The target is an anti-anti-sigma factor from an unclassified Leptospira, or possibly one domain of it. The binding site spans strands near its N terminus, the end of a neighboring helix and the C-terminal segment.

Target sequence: MLVEFIQENDHLLISIMDDIMMDNSREFYIEFERIFVDERVSVKTLSLNFGEVRFMDSSGIGAIIKCTNKVKEEGINIIVFNLNKTLYSVFRLSGLQNILETLELDTFRERFPEFKPYLSKYND

The binder is a nanobody, numbered sequentially along its chain.

Starting sequence: QVQLVESGGGLVQVGGSLRLSCVVSGSSFIGPNMGWYRQAPGKRREMVADIITPDNIEYAGSVKGRFTISRDNAKKTSYLQMNNVKPEDTGVYYCRLKFLNEYWGQGTQVTVSS

Structure prediction before any mutation:
């Protein structure tokens, strides 16, 4: 699976579990959409964890744009967090940070402490 | 801390039924990646049933048609319905949740007696 998820109340947290590249971007999009069609109850906020992602190419960026546009059409807030330095640069150059709220890991954990137990992998 | 608590284990006669429950403590809603595993004495922990996605539920070959995994997201509970139990089903049963890490319960003993 390219994604894992957990939901607390109306806040869905999706972890992206691998790099998103030309060879898997369609599979990523399908798995992402399945969560919104089949799995969730009511969602007001979606948070995307990039902590397992090291790199994305243009196909991966396109998949993220497509997924997040669809989610925004549903009136759902989107937060991105845990970007490494490479991905941060990709988000800036592609303009994604202008349309998606981006948080540092520590800020995310302070704002949404209900997810702290599930993010212990990143404790340092 | 994420805690998973199994219950419903005990003695059951061959051919009988038993229902195991796993409650996820805290304020989490269970994701699709949850399952039941078991360990018999002297053996490795093995998968019994695993919900990978709602459309992809896997069972060990030895339990297909006899065991059913399900969940109630409102109660944050996973269930394993064990029907037509056999002596080889004896062991400690563990609940598992996968999100970034693996989270395991403490286990509940199931003993099948004739």
């Amino acid at each position: 699976m390219l994604v894992e998820f957990i939901q607390e109340n109306d806040h869905l947290l999706i972890s992206i579990m691998d790099d998103i590249m030309m060879d898997n971007s369609r599979e990523f999009y399908i798995e992402f959409e399945r969560i919104f069609v089949d799995e969730r109850v009511s969602v007001k906020t979606l948070s995307l964890n990039f902590g397992e992602v090291r790199f994305m190419d243009s196909s991966g960026i396109g998949a993220i744009i497509k997924c997040t546009n669809k989610v925004k059409e549903e009136g759902i807030n989107i937060i991105v967090f845990n970007l490494n330095k490479t991905l941060y640069s990709v988000f800036r150059l592609s303009g994604l940070q202008n349309i998606l709220e981006t948080l540092e890991l520590d800020t995310f954990r302070e704002r949404f402490p209900e997810f702290k137990p599930y993010l212990s992998k990143y404790n340092d | 801390q994420v805690q998973l608590v199994e219950s419903g284990g005990g003695l059951v006669q061959v051919g009988g039924s038993l229902r195991l429950s796993c409650v996820v403590s805290g304020s989490s809603f269970i994701g699709p990646n949850m399952g039941w595993y078991r360990q018999a004495p002297g053996k490795r922990r093995e998968m019994v049933a695993d919900i990978i996605t709602p459309d992809n539920i896997e069972y060990a070959g030895s339990v297909k048609g006899r065991f059913t995994i399900s969940r109630d997201n409102a109660k944050k509970t996973s269930y394993l319905q064990m029907n037509n139990v056999k002596p080889e089903d004896t062991g400690v049963y563990y609940c598992r949740l996968k999100f970034l890490n693996e989270y395991w319960g403490q286990g509940t003993q199931v003993t099948v007696s004739s």

All structures and effects on binding described here are computed, not measured. Each variant is built from and compared with the reference, the best design up to that point.

The first variant makes two CDR2 substitutions, P54R and D55S. P54 rests against target E39, and D55 lies near the like charge of target D38. The pair is predicted to boost binding and becomes the reference. R54 forms a salt bridge with E39 and a hydrogen bond to the D38 backbone, while S55 has no steady partner. Adding positive charge and removing negative charge probably both suit this acidic patch.

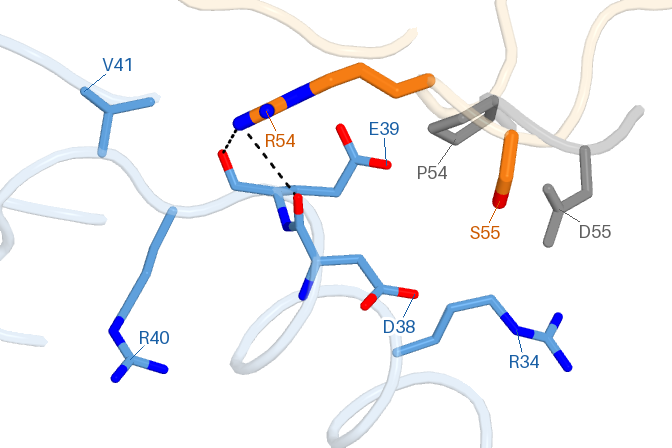
P54R and D55S near target D38 and E39, with old side chains gray, new ones orange and target residues blue. Only one of the repeated predictions is pictured each time, with dashes for its possible hydrogen bonds; some don't hold up in repeat predictions, and the text doesn't count them.

In CDR1, S28T, F29V and P32A come together. S28 hydrogen-bonds to target E8, F29 grazes target Q7 and E8, and P32 touches target F5. The combination is computed to be favorable and is carried forward. T28 keeps the bonds to E8, V29 settles against target I6 and Y118 and bonds to E8 through its backbone, and A32 meets I6. Smaller side chains may let the loop lie closer, though no substitution can be credited alone.

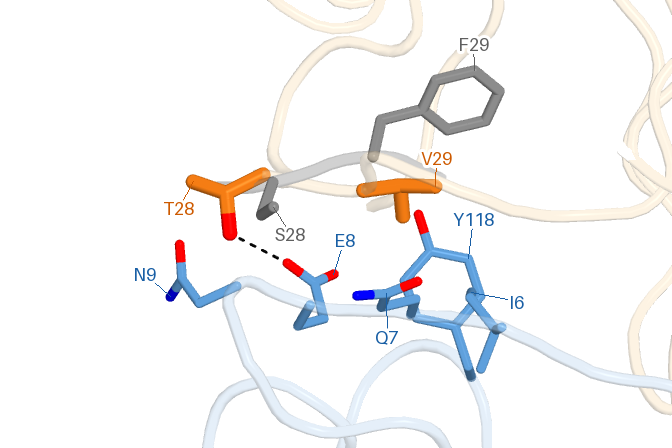
S28T and F29V beside target I6, E8 and Y118.

T53Q replaces a CDR2 threonine that now touches target I35 and hydrogen-bonds to target D38. This variant is predicted to bind worse. Q53 contacts only target M1, and binder I30 and A32 lose packing as well. The longer side chain seems to fit poorly beside the helix.

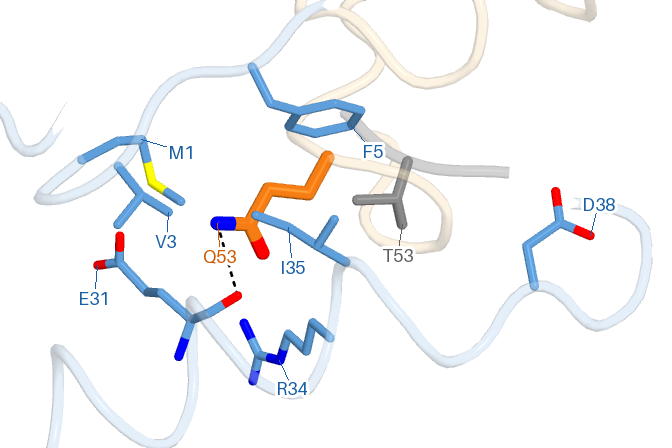
T53Q among target M1, I35 and D38.

In CDR3, L100Y alters a leucine that lies against target S15, M17, E52 and Y122 and bonds through its backbone to target E4. The substitution is predicted to diminish binding sharply. Y100 gains a hydrogen bond to Y122 but leaves S15, and binder N101 loses its bond to target S120. The ring may be too bulky for this space.

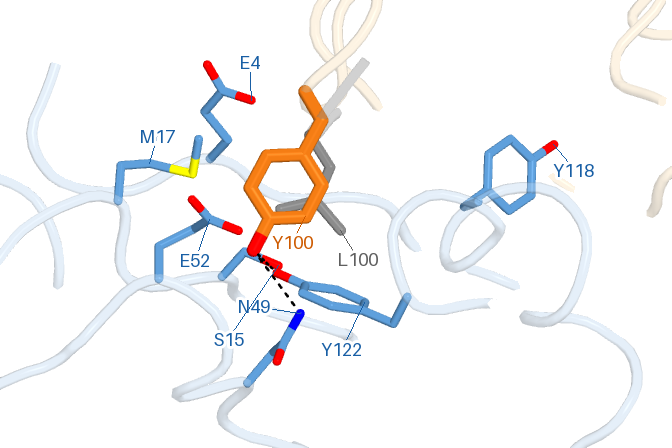
L100Y beside target S15, M17, E52 and Y122.

The next variant combines T28S, V29L and A32P. T28 and V29 bond to target E8, V29 and A32 touch target I6, and V29 also reaches target Y118. The set is computed to be unfavorable. L29 retains only I6, while S28 and P32 merely skim the surface, suggesting a less closely seated loop.

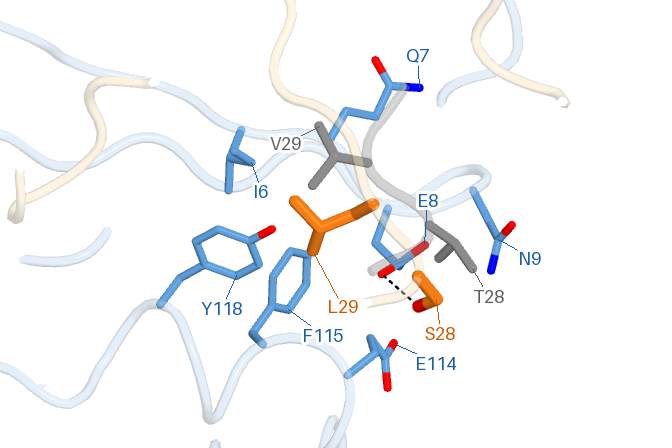
V29L and T28S near target I6, E8 and Y118.

I30F changes a residue that touches target Q7 and N9 and pairs its backbone with that of Q7. Predicted binding is about the same, and the reference stands. F30 loses the packing, and binder S27 and T28 each lose a bond to target E8, but the backbone pairing survives. That pairing may matter more than the side chain.

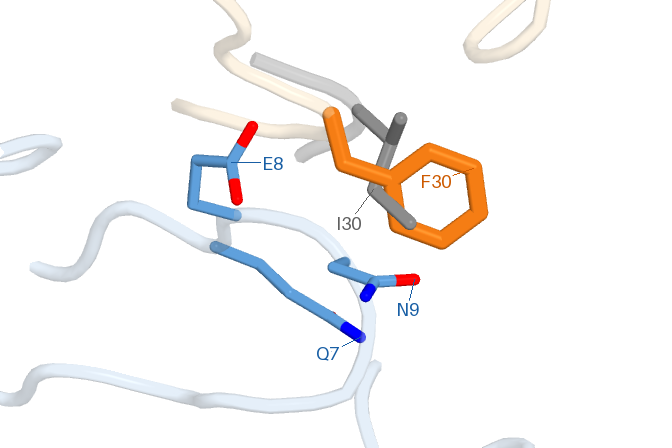
I30F alongside target Q7, E8 and N9.

V29A is paired with S55R. V29 touches target I6, E8 and Y118, and S55 hydrogen-bonds to target D38 in the current reference. The pair is predicted to be tolerated, without a gain, and is not kept. A29 preserves the valine's contacts, so a methyl group may suffice there. R55 leans on D38 without forming a salt bridge.

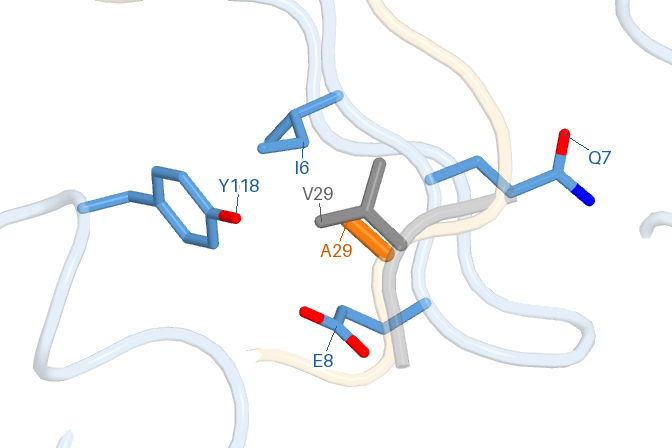
V29A near target I6, E8 and Y118.

Another variant carries S27P, T28S and L100G. S27 and T28 bond to target E8, S27 also bonds to target Y118, and L100 fills the space by target M17 and Y122. It is predicted to bind far worse. P27 touches target P117 and Y118 but makes no hydrogen bonds, G100 keeps only its backbone bond to target E4, and packing is lost along CDR1. Weakening both loops at once may explain the drop.

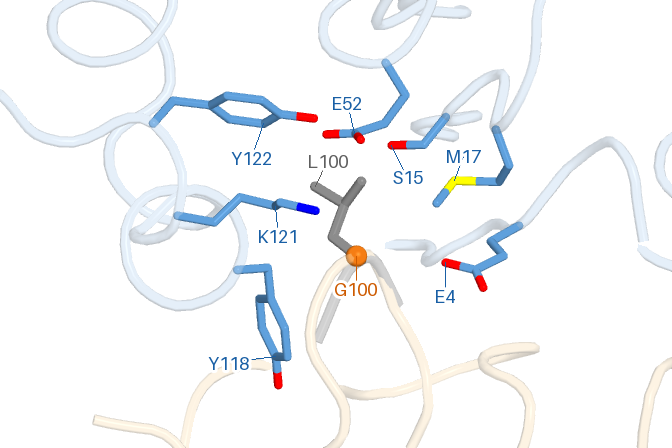
L100G near target E4, M17 and Y122.

L100G next appears with N101M, which replaces the asparagine bonded to target S120. This pair is computed to be roughly neutral and is not adopted. G100 again holds only target E4, M101 finds no lasting partner, and binder Y103 loses its bond to target P117. The contacts do not explain this tolerance, but the leucine appears dispensable in some settings.

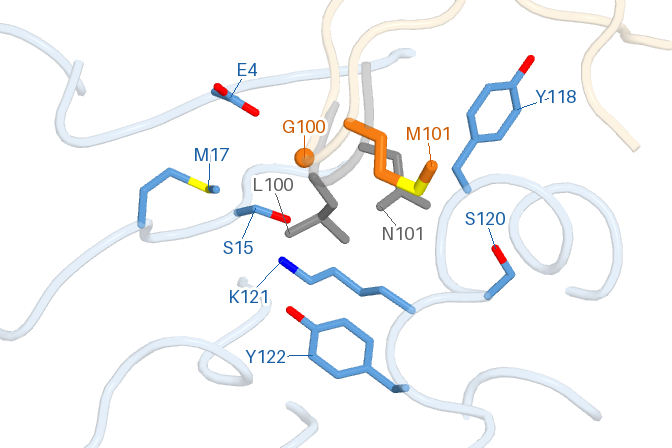
L100G and N101M near target M17, S120 and Y122.

V29G, T53I and F99I alter all three loops. V29 touches target I6 and Y118, T53 meets target I35 and D38, and F99 nestles among target E4, F5, I6, L13, S15 and Y118. Together they are predicted to be very damaging. G29 loses its packing, I53 trades D38 for target M1, F5 and R34, and I99 no longer reaches L13 or S15. An underfilled pocket around position 99 is one plausible cause.

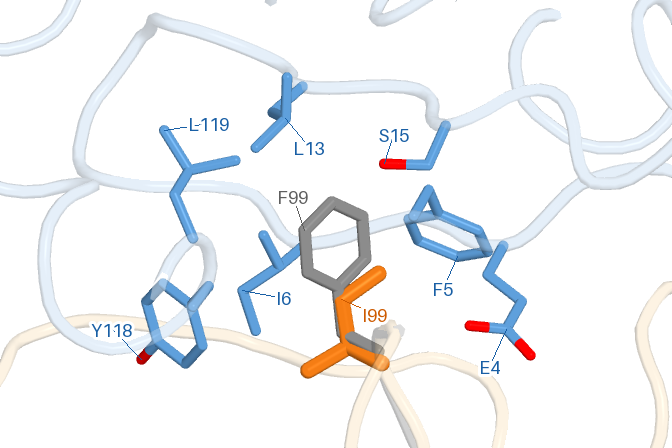
F99I among target I6, L13, S15 and Y118.

F99I is then combined with S27D and I30Y, at residues that contact target E8 and Y118, and target Q7 and N9, respectively. The variant is predicted to bind much worse. It cannot be placed reliably on the target, so its contacts are unknown. Loss of the ring at 99 and an added negative charge near E8 could each contribute.

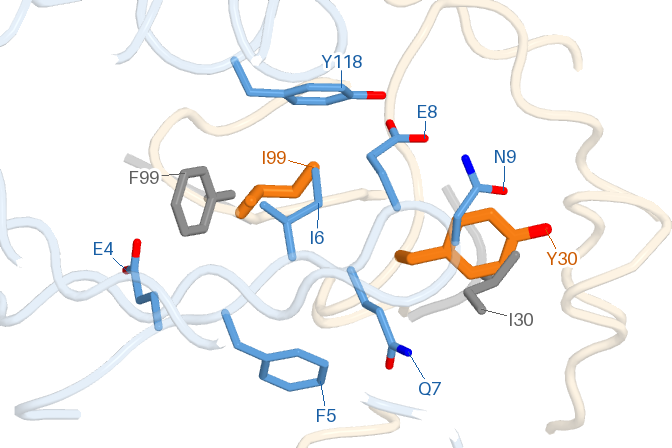
F99I and I30Y, laid onto the reference's pose, near target I6, Q7, N9 and Y118.

A32P and L100G replace the alanine against target I6 and the leucine against target M17 and Y122. The pair is computed to be strongly unfavorable. P32 shifts to target F5, G100 has only its backbone bond to target E4, and binder I30 loses its pairing with target Q7. Since L100G is tolerated alongside N101M, the proline may share the blame by displacing CDR1.

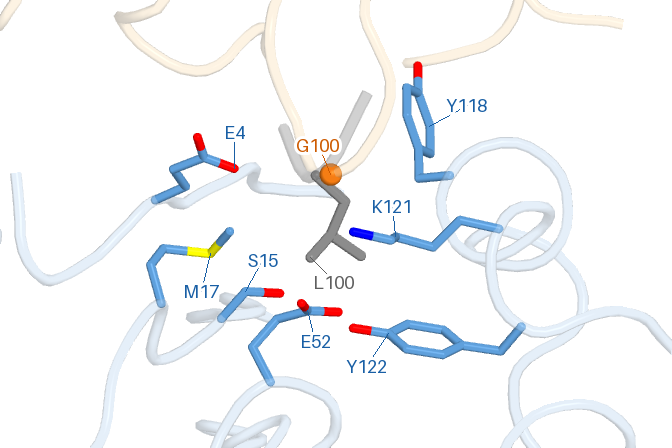
L100G beside target S15, M17 and Y122.

F99P alone changes the ring held between the target's strands and its Y118. It is predicted to diminish binding greatly. P99 touches only target I6 and Y118, and binder L100 loses its backbone bond to target E4. Proline probably both underfills the pocket and distorts the loop.

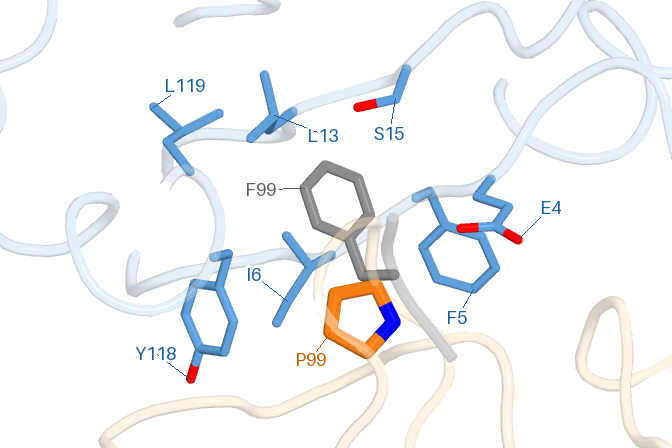
F99P among target E4, I6, L13 and Y118.

S27R, G31V and S55Y follow. S27 bonds to target E8 and Y118, G31 to the backbone of target Q7, and S55 to target D38. Predicted binding hardly changes, so the reference remains. R27 bonds to the backbone of target E114, V31 keeps its Q7 bond and reaches target F5 and E39, and Y55 rests on D38. These gains may offset the losses, which include the bond from binder T53 to D38.

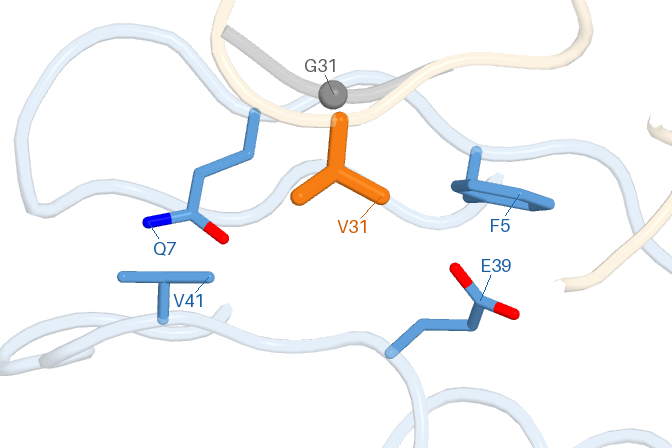
G31V near target F5, Q7 and E39.

F99D puts a carboxylate in place of the ring contacting target I6, L13 and Y118. The substitution is predicted to be highly damaging. No reliable binding arrangement emerges. Burying a charge in a largely nonpolar pocket, next to target E4, is likely to be costly.

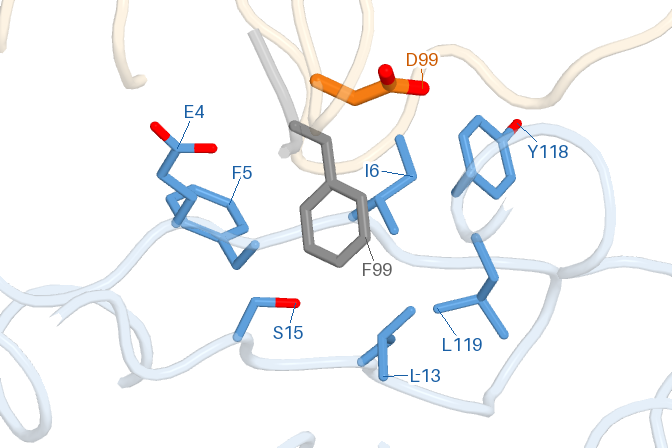
F99D near target E4, I6, L13 and Y118.

N33R changes a CDR1 residue that only brushes target F5. It is predicted to be advantageous and gives a new reference. R33 makes just glancing contact with target M1 and F5, and binder T28 loses its backbone bond to target E8. The contacts do not account for the gain, although long-range attraction to the acidic surface might.

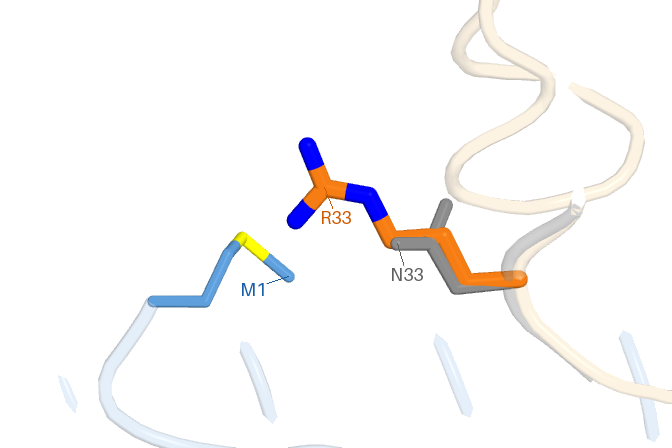
N33R near target M1.

A32L enlarges the side chain resting on target I6. The variant is predicted to bind worse. L32 only skims target F5 and I6, suggesting that alanine's small size is what lets it sit snugly.

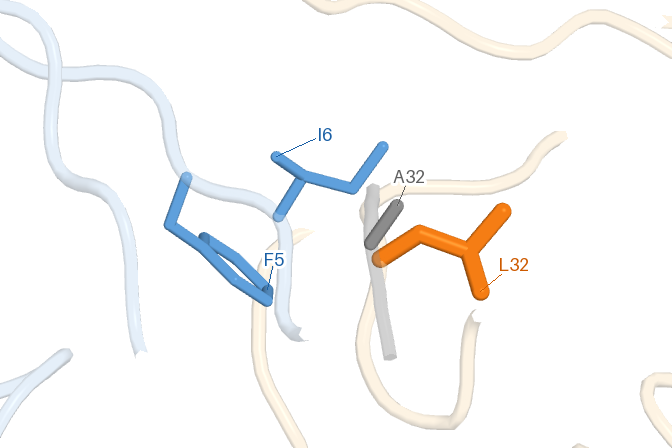
A32L beside target F5 and I6.

S55V and K98E replace the serine bonded to target D38 and the lysine salt-bridged to target E4. The pair is computed to be about neutral and is not retained. V55 touches D38, E98 faces the like charge of E4, and binder T28 regains its backbone bond to target E8. The salt bridge may contribute little, or its loss may be offset.

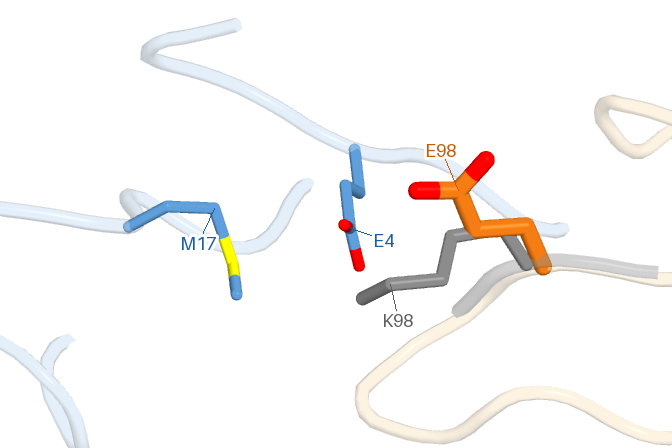
K98E near target E4 and M17.

The best design carries S28T, F29V, P32A, N33R, P54R and D55S, and is predicted to bind far better than the starting nanobody, with a confidently modeled interface.

Final sequence: QVQLVESGGGLVQVGGSLRLSCVVSGSTVIGARMGWYRQAPGKRREMVADIITRSNIEYAGSVKGRFTISRDNAKKTSYLQMNNVKPEDTGVYYCRLKFLNEYWGQGTQVTVSS

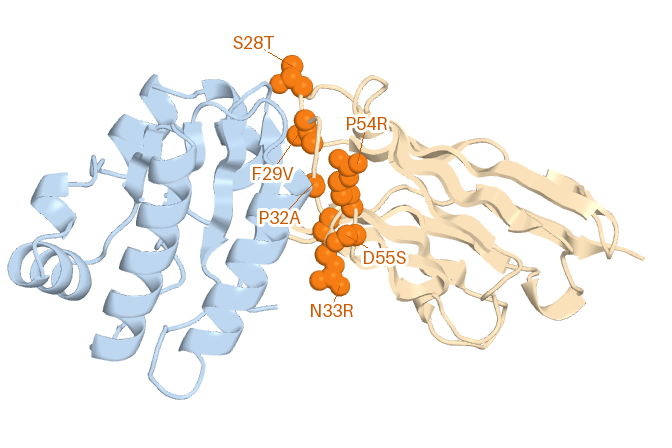
The final complex, with the target pale blue, the binder pale orange and side chains that differ from the start as orange spheres.

The predictions favor a binder anchored by phenylalanine at 99, filling the pocket around target I6, L13 and Y118. Every variant that replaces it fares far worse. Leucine suits position 100, where tyrosine is poorly accepted and glycine is tolerated in only one combination. CDR1 does best lying close to the target strand, with binder 30 and 31 bonded to the Q7 backbone, threonine at 28 toward target E8, valine or alanine at 29, and alanine rather than leucine or proline at 32. Arginine is favored at 33, for uncertain reasons. Facing target D38 and E39, the preferred CDR2 has threonine rather than glutamine at 53, and arginine at 54 together with a nonacidic residue at 55. Positions 30, 55 and 98 appear more forgiving, although 55 and 98 are changed only in combinations.